# Mutating a minibinder against Vibrio VirK

The target is the VirK protein from Vibrio: MVMKRLVVLWGGGVAMMSTFAITDISPRKVFECSVNQTMNFSIFIEQGKGELIFNKSIANKSPVLQRVKHRDYRVEHYHRALVDEKSLEFSIGERDILISEYFSEEFNEVEKVLSITLRQSGQTQYFECEEGSTSNLTSLFQKTSD

The starting minibinder is: NDEEDIEKYQEVLEWLKEQLEEIFSENKDFKNEEDIEEKKHNVKKIIKKMLRKSFLPRRTRHEFIDKLFEYVDEKIDEIKEKFEEEQ

Predicted starting complex, target first:
């Protein structure tokens, strides 16, 4: 008798399979940093839960994706007359990661620097992102009450 | 961490003291006040770059930069005053 129901599939089963996965909203990219011709870092924010997806890609290797819960990453916006910096900080395991969008007009020079800094076991690696890199960290400071 | 932050600040401060000593000992090579201002700006740009390469909390980094810039301004003003007195 029932088996038919399995149908059951339940219908519900069917419903689950057929529609809701299609309507899932893709994660939104908020940062992409190209470092030399072989390394790329990108960060996405998943809609709904607001989780951060950190992706490290090295040429000829499988990309590594890691998730950070909303409560486990922090953003900061520093603004003074000639300097504006937006940053995003989180940890994955024992590795600390700091993302920065830096803008300065000091000394009559316009300076725009996207960077990623990695710290693990007391060692710090700093990478300035190459041309073509992008940042939408501003979107992390917008109200979500729309 | 705080200890790593302090070590980075001390590293930059020590470098800065060495640069200012070099500038003071090279006084007689200055052509004018414009040359002194150029050296001041170059030192400040290097300070920014050194502190940018650290895992400092951003507010802390900006506070360190402000303190170091104040120190540079004070020392360069001393150099300018001596330069004018020797003219």
């Amino acid at each position: 008798m029932v088996m038919k129901r399995l149908v059951v599939l339940w219908g519900g089963g069917v419903a689950m399979m057929s529609t809701f996965a299609i309507t899932d909203i893709s994660p939104r990219k908020v940062f992409e940093c190209s470092v030399n011709q072989t390394m790329n870092f990108s960060i996405f924010i998943e809609q709904g839960k607001g989780e951060l997806i950190f992706n490290k890609s090295i040429a000829n290797k499988s990309p590594v994706l890691q998730r950070v819960k909303h409560r486990d990453y922090r953003v900061e916006h520093y603004h003074r007359a000639l300097v504006d910096e937006k940053s995003l900080e989180f940890s994955i395991g024992e590795r600390d990661i700091l993302i920065s969008e830096y803008f300065s007009e000091e000394f009559n020079e316009v300076e725009k620097v996207l960077s990623i800094t990695l710290r693990q076991s007391g060692q710090t690696q700093y990478f300035e992102c190459e041309e073509g890199s992008t940042s939408n960290l501003t979107s992390l400071f917008q109200k979500t009450s729309d | 961490n705080d200890e790593e932050d302090i070590e980075k600040y001390q590293e930059v401060l020590e470098w800065l003291k060495e640069q200012l000593e070099e500038i003071f000992s090279e006084n007689k090579d200055f052509k004018n006040e414009e040359d002194i201002e150029e050296k001041k700006h170059n030192v400040k740009k290097i300070i920014k770059k050194m502190l940018r390469k650290s895992f400092l909390p951003r507010r802390t980094r900006h506070e360190f930069i402000d303190k170091l810039f104040e120190y540079v301004d004070e020392k360069i003003d001393e150099i300018k005053e001596k330069f004018e007195e020797e003219q």

All structures here, and all verdicts on whether binding rises, falls or holds, are computed rather than measured.

1. Would K45R+F55M+H62Y hurt the binder's grip on the target? No, it is predicted to improve it. R45 keeps the lysine's contacts with target F107 and E109 and adds a hydrogen bond to the F107 backbone. Y62, like the histidine, touches target Y78 and hydrogen-bonds to E85, but also reaches V83. These gains may outweigh the loss in the binder's loop, where M55 largely leaves the target patch around L98 that phenylalanine covered. This variant becomes the template, the design that further mutations build on.

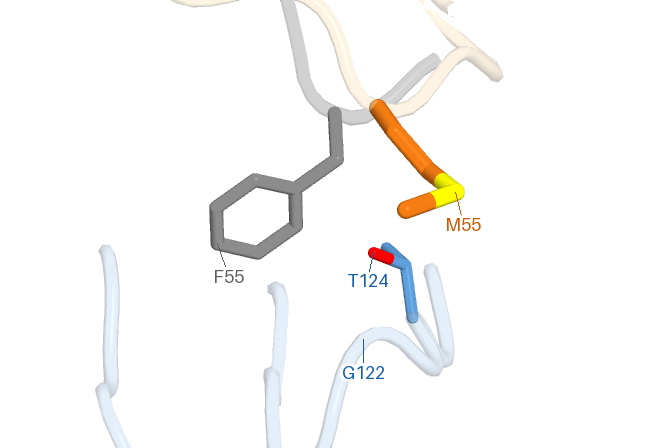
F55M near target G122 and T124, with the old binder laid onto the new pose, the old side chain gray, the new one orange and target residues blue. In every panel, a dashed line is a polar contact in that particular model; the description keeps to bonds found in a majority of the models.

2. In which direction does K44E+R45K+Y62Q shift affinity? Sharply downward, by prediction, so the template stays. K45 keeps the salt bridge to target E109 but lets go of F107, and Q62 retains target Y78 while losing V83 and E85. E44 still touches target F107, though it brings a negative charge toward an acidic loop.

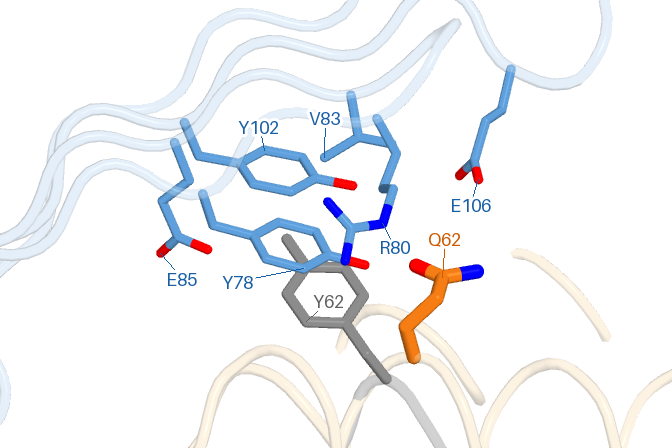
Y62Q among target Y78, V83 and E85.

3. Does H41W+R58I favour binding or disfavour it? The prediction favours it, and both mutations join the template. The larger ring of W41 extends the histidine's contact with target F107 to N108. I58 gives up the arginine's salt bridge to target E76 but lies against E76, Y78 and E85, while the binder's R59 takes over the charge pairing.

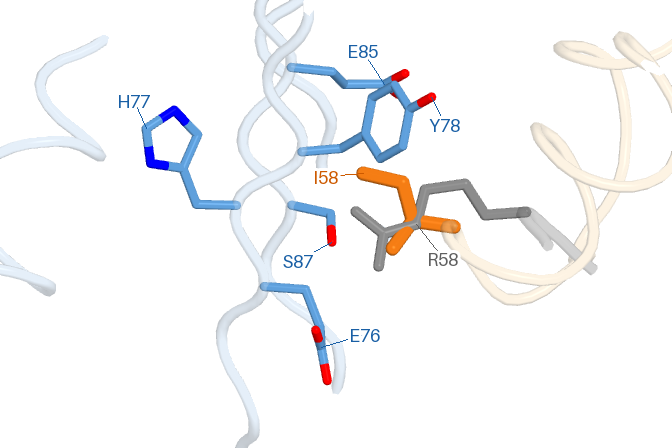
R58I beside target E76, Y78 and E85.

4. After K49N+I58Y+R59K, does the binder attach better? No, it is predicted to attach far less well. Y58 loses the isoleucine's contact with target E85, and K59, though still positive, fails to hold target E76. N49 drops a marginal contact with target E111, and the binder's R52 loses its salt bridge there too. The aromatic ring may fit poorly at position 58, but its effect is not isolated.

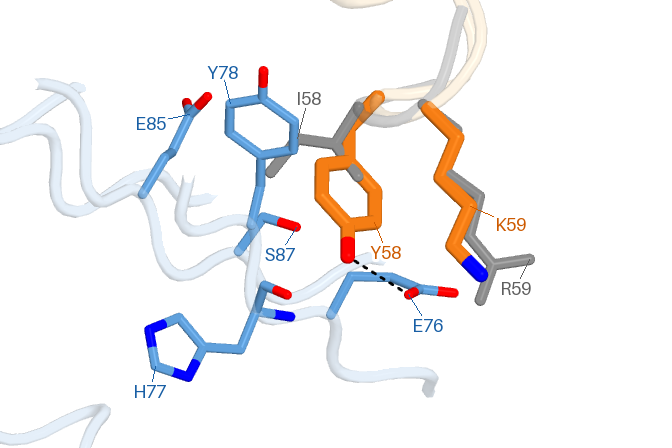
I58Y+R59K near target E76, Y78 and E85.

5. Suppose K44M+R52M+D66E is introduced: is binding predicted to drop? Yes, it is. The methionines preserve packing, M44 against target F107 and M52 against target Y102. However, neutral M52 cannot replace the arginine's salt bridge to target E111, and E66 loses the aspartate's bridge to target R80. The lost charge pairs are a plausible cause, despite a new one between binder K49 and target E111.

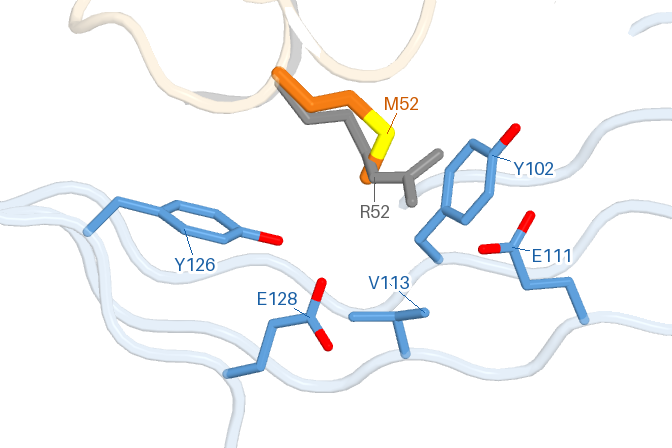
R52M beside target Y102 and E111.

6. Would E4Q+K53Y loosen the binder's grip? Yes, binding is expected to weaken. Q4 reduces a salt bridge with target R119 to a hydrogen bond, while Y53 rests against target Y126 much as the lysine did. The missing charge is the more visible explanation, though either mutation could contribute.

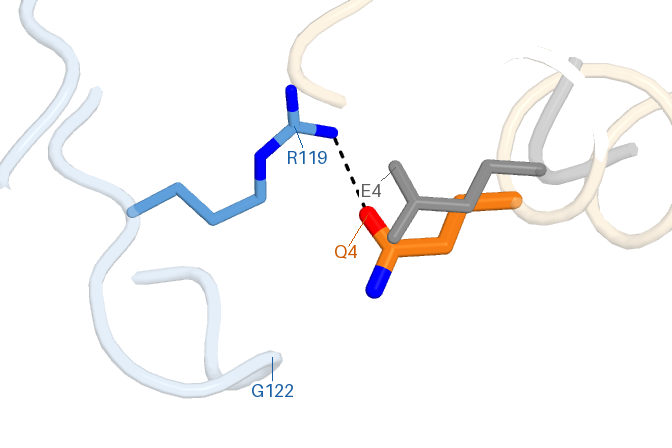
E4Q near target R119 and G122.

7. Which way does E4D+R45Y+I65E move affinity? Downward, the prediction says. The shorter D4 hardly reaches target R119. Y45 exchanges the arginine's hold on target F107 and E109 for a hydrogen bond to E111, which loses its salt bridge with binder K48. E65 puts an acid close to target E106, where repulsion is likely.

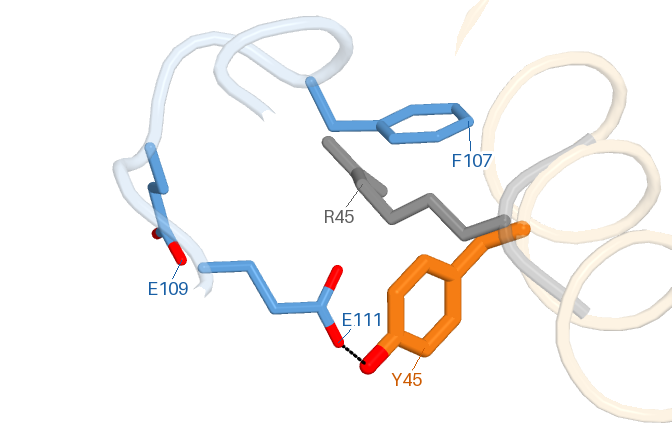
R45Y with target F107, E109 and E111.

8. Is K48N+R52N+R59Y favourable or unfavourable for binding? Unfavourable, as modelled. The short, neutral asparagines lose the salt bridges that K48 made with target E106 and E111, and R52 with E111. Y59 trades its bridge to target E76 for packing there and on Y78, plus a hydrogen bond to the H77 backbone, which apparently does not compensate.

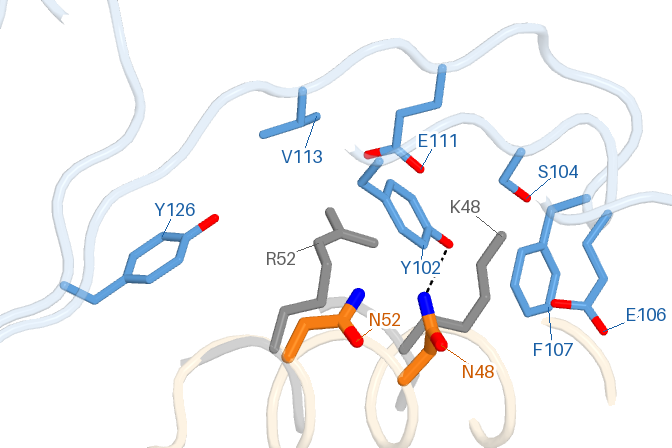
K48N+R52N facing target Y102, E106 and E111.

9. If K48M+L56A is introduced, is binding predicted to fall? Yes, steeply. The variant cannot be placed reliably on the target, so its contacts are unknown. In the template, K48 hydrogen-bonds to target Y102 and S104 and pairs with E106 and E111, whereas L56 only grazes target L98. Losing the lysine's polar network seems the likelier cause.

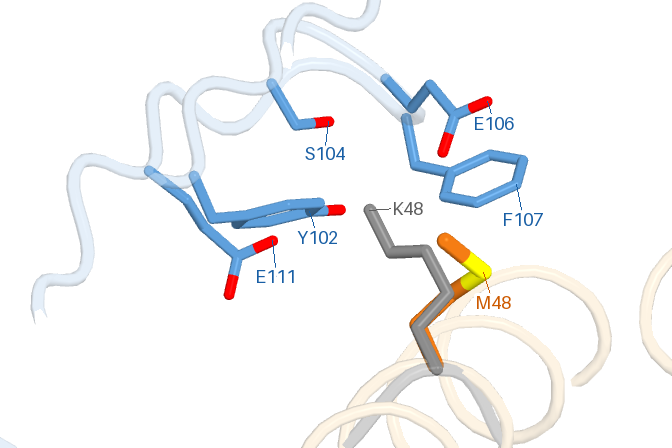
K48M near target Y102, S104, E106 and E111, with the variant laid onto the earlier design's pose.

10. Would K44V+R59N+F69V hurt the binder's hold? Yes, weaker binding is predicted. Both valines still touch target F107, though they offer less surface, and the binder's R45 loses its contacts with that residue. N59 gives up the salt bridge to target E76, and the bridge from binder E4 to target R119 also disappears, so the damage looks widely spread.

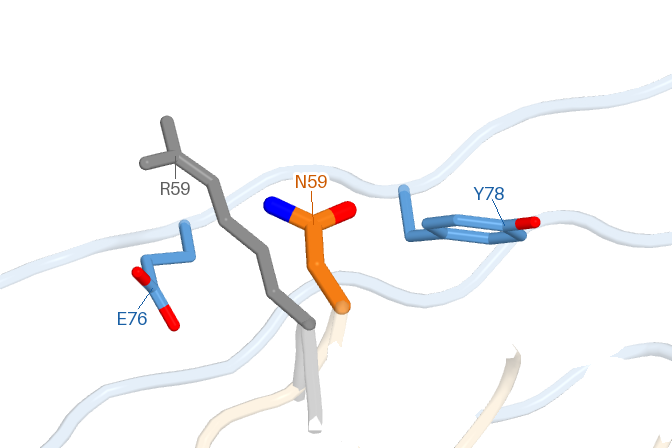
R59N beside target E76 and Y78.

11. Where does K48L+R52P+R59G send affinity? Far downward, by prediction. No dependable bound arrangement emerges to explain it. Still, the mutations remove positive charges that paired with target E106, E111 and E76, and proline and glycine both tend to destabilize helices, so the binder's fold may suffer too.

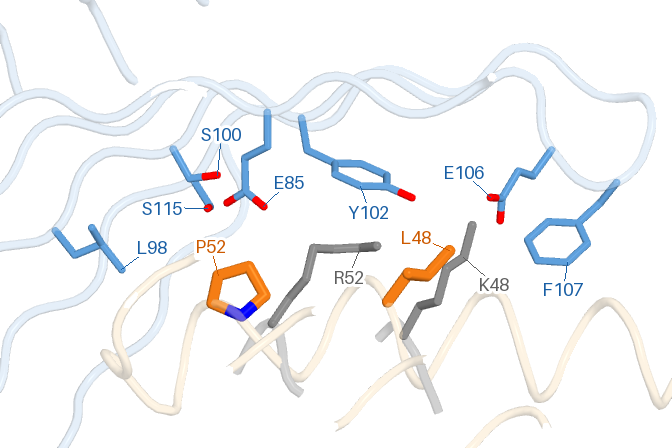
K48L+R52P with target Y102, E106 and F107.

12. Does Y62L+D66Q help binding or hinder it? It is predicted to hinder it greatly. The binder's placement becomes uncertain, leaving only the old contacts as clues. Leucine lacks both the ring that lay against target Y78 and V83 and a hydroxyl to offer E85, while neutral Q66 cannot form the aspartate's salt bridge with target R80.

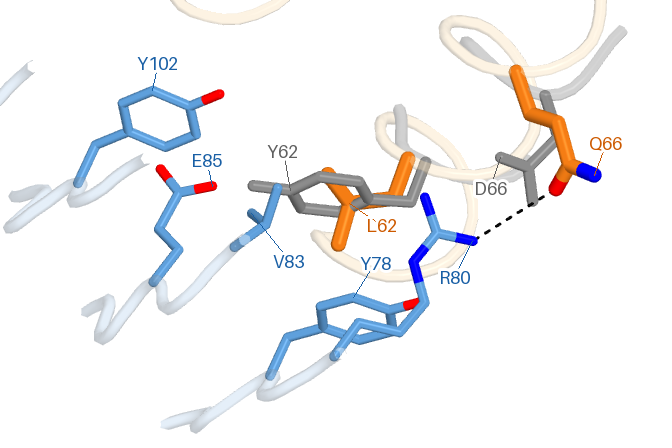
Y62L+D66Q near target Y78, R80, V83 and E85.

13. With K48R+P57S+I58L, does the binder attach better than before? Yes, it is predicted to, and this becomes the template. L58 keeps the isoleucine's contacts with target E76 and E85, leaves Y78 and adds H77, K86 and S87. The backbones of binder L58 and R59 now hydrogen-bond to target E76, replacing the R59 salt bridge, and S57 brushes E76 where proline made no lasting contact. R48 keeps the bridge to target E106 but sheds the lysine's other partners, so the gain may come from a closer fit at the start of the binder's third helix.

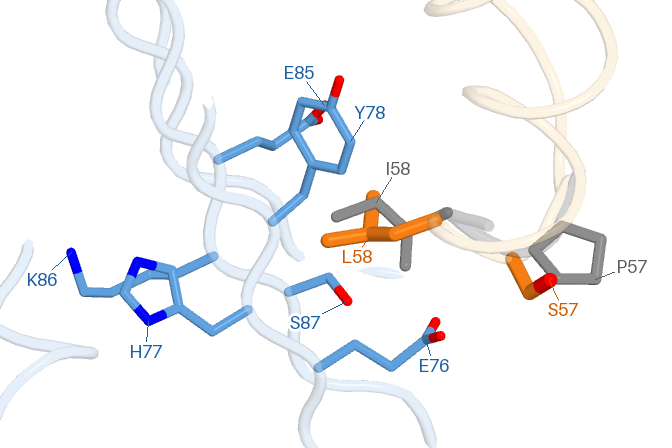
P57S+I58L against target E76, H77, E85, K86 and S87.

14. Assuming E38D+W41N is introduced, is binding predicted to drop? No, it should stay about level, and the template is kept. Binder position 38 has no lasting target contact with either acid. N41 loses the tryptophan's contact with target N108 but still meets F107, suggesting that the large ring is dispensable here.

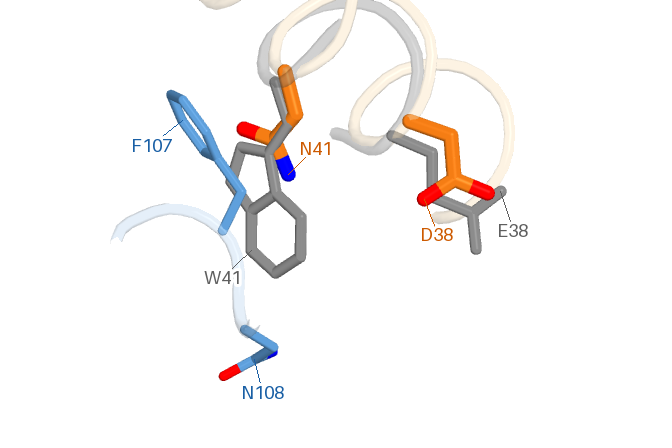
E38D+W41N with target F107 and N108.

15. Would L13Y+R61K weaken the binder's grip? No, binding is expected to hold steady, and the template again stays. Neither leucine nor tyrosine at binder position 13 engages the target. K61 preserves the arginine's salt bridge with target E85, so either positive side chain seems to serve.

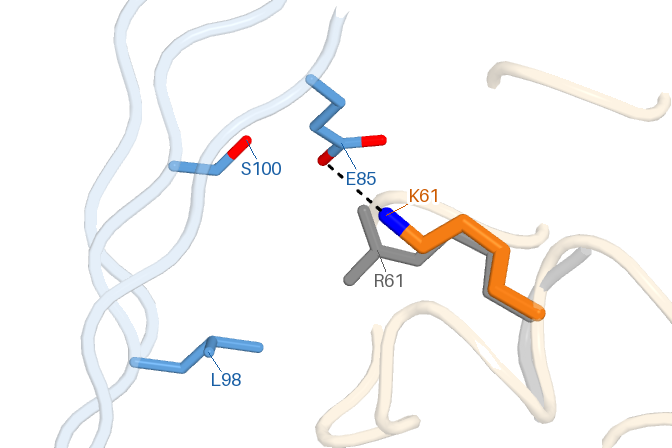
R61K near target E85, L98 and S100.

16. In which direction does E38D+W41N+N42Y push affinity? Neither: predicted affinity is about unchanged, and the mutations are not carried forward. This repeats round 14 with the addition of Y42, which, like the asparagine it replaces, forms no stable contact with the target. N41 again keeps target F107 and loses N108.

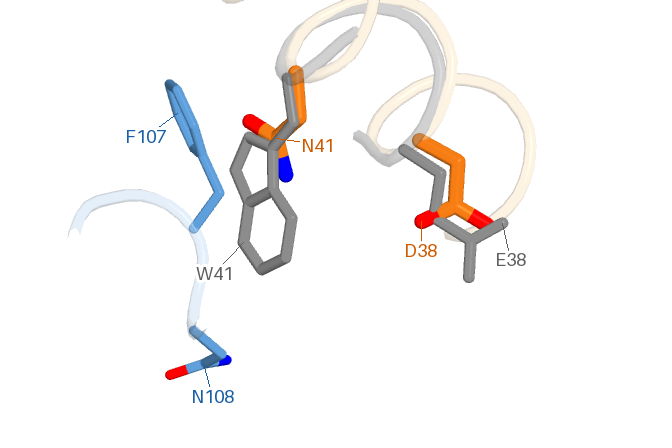
E38D+W41N beside target F107 and N108.

17. Does K44F+K53W+R61M favour binding or disfavour it? It disfavours it, as computed. F44 and W53 meet the same target residues as the lysines did, F107 and Y126, while M61 loses the salt bridge to target E85. The binder shifts, its R48 pairing with E85 and its R45 slipping off F107. Added bulk, lost charge or both could be responsible.

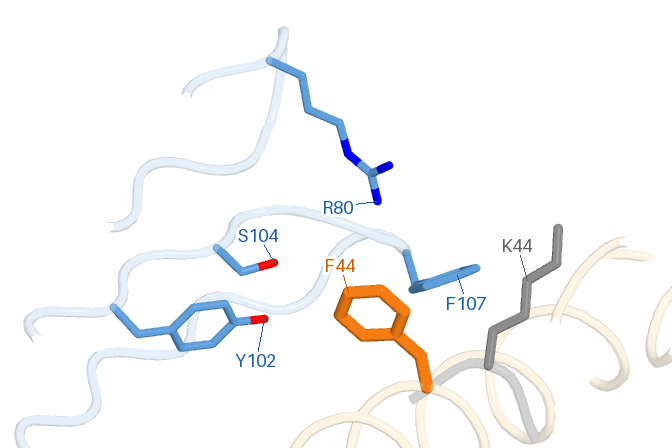
K44F with target Y102, S104 and F107.

18. After N1Y+R52N+L56Y, is the binder more firmly attached? No, its modelled attachment is much weaker. Y56 spreads over the target patch around L98 that leucine only skimmed, hydrogen-bonding to E89 and the I97 backbone. But the binder shifts, N52 loses the salt bridge to target E111, and both Y1 and E4 lose touch with target R119, which pairs with binder D2 instead. Rich contacts in one place may come at the expense of the overall fit.

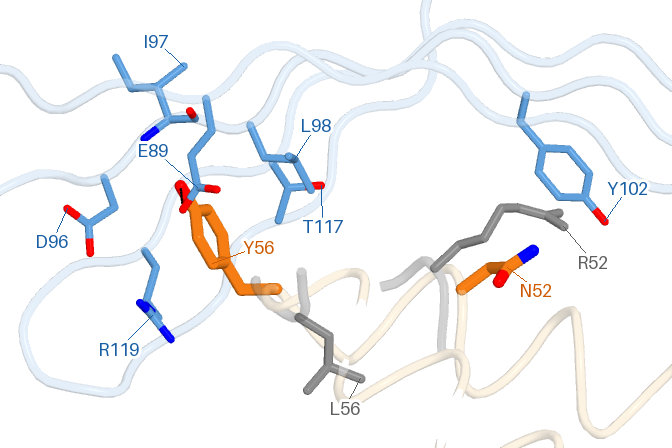
R52N+L56Y among target E89, I97, L98, Y102 and R119.

The best design comes from round 13 and carries the mutations of rounds 1, 3 and 13, amounting to H41W+K45R+K48R+F55M+P57S+R58L+H62Y. It is predicted to bind far better than the starting design, and its interface is modelled with confidence.

Its sequence is: NDEEDIEKYQEVLEWLKEQLEEIFSENKDFKNEEDIEEKKWNVKRIIRKMLRKSMLSLRTRYEFIDKLFEYVDEKIDEIKEKFEEEQ

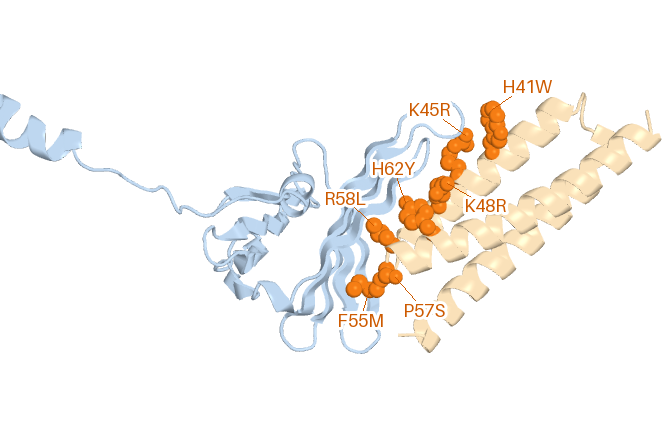
The whole final complex, with the target pale blue, the binder pale orange and side chains that differ from the start as orange spheres.

So what does VirK want from a binder? Every round combines mutations, so preferences at single positions are inferences. Around the target's F107 and its acidic neighbours, the predictions favour long, positive side chains on the binder's second helix: arginine at 45 for target F107 and E109, arginine or lysine at 48 for E106, and arginine at 52 for Y102 and E111. Binder positions 41 and 44 also flank F107, and 41 accepts asparagine as well as tryptophan.

Along the target's strands, the predictions favour an aliphatic residue at binder position 58, with leucine beside S57 in the best design and the backbone of 58 and 59 bonded to target E76. They also favour keeping binder R59, a positive charge at 61 for target E85, and tyrosine at 62 for target Y78, V83 and E85. Binder E4 pairs with target R119, while the binder's K53 and M55 cover target Y126 and the patch around L98.

The changes to avoid, by these predictions, are neutral residues at binder positions 48 and 52, a shorter or uncharged side chain at 4, loss of the ring at 62, and new acids near the target's acidic loop. Extra aromatic bulk at 53, 56 or 58 also deserves caution, since it appears only in variants expected to bind less well.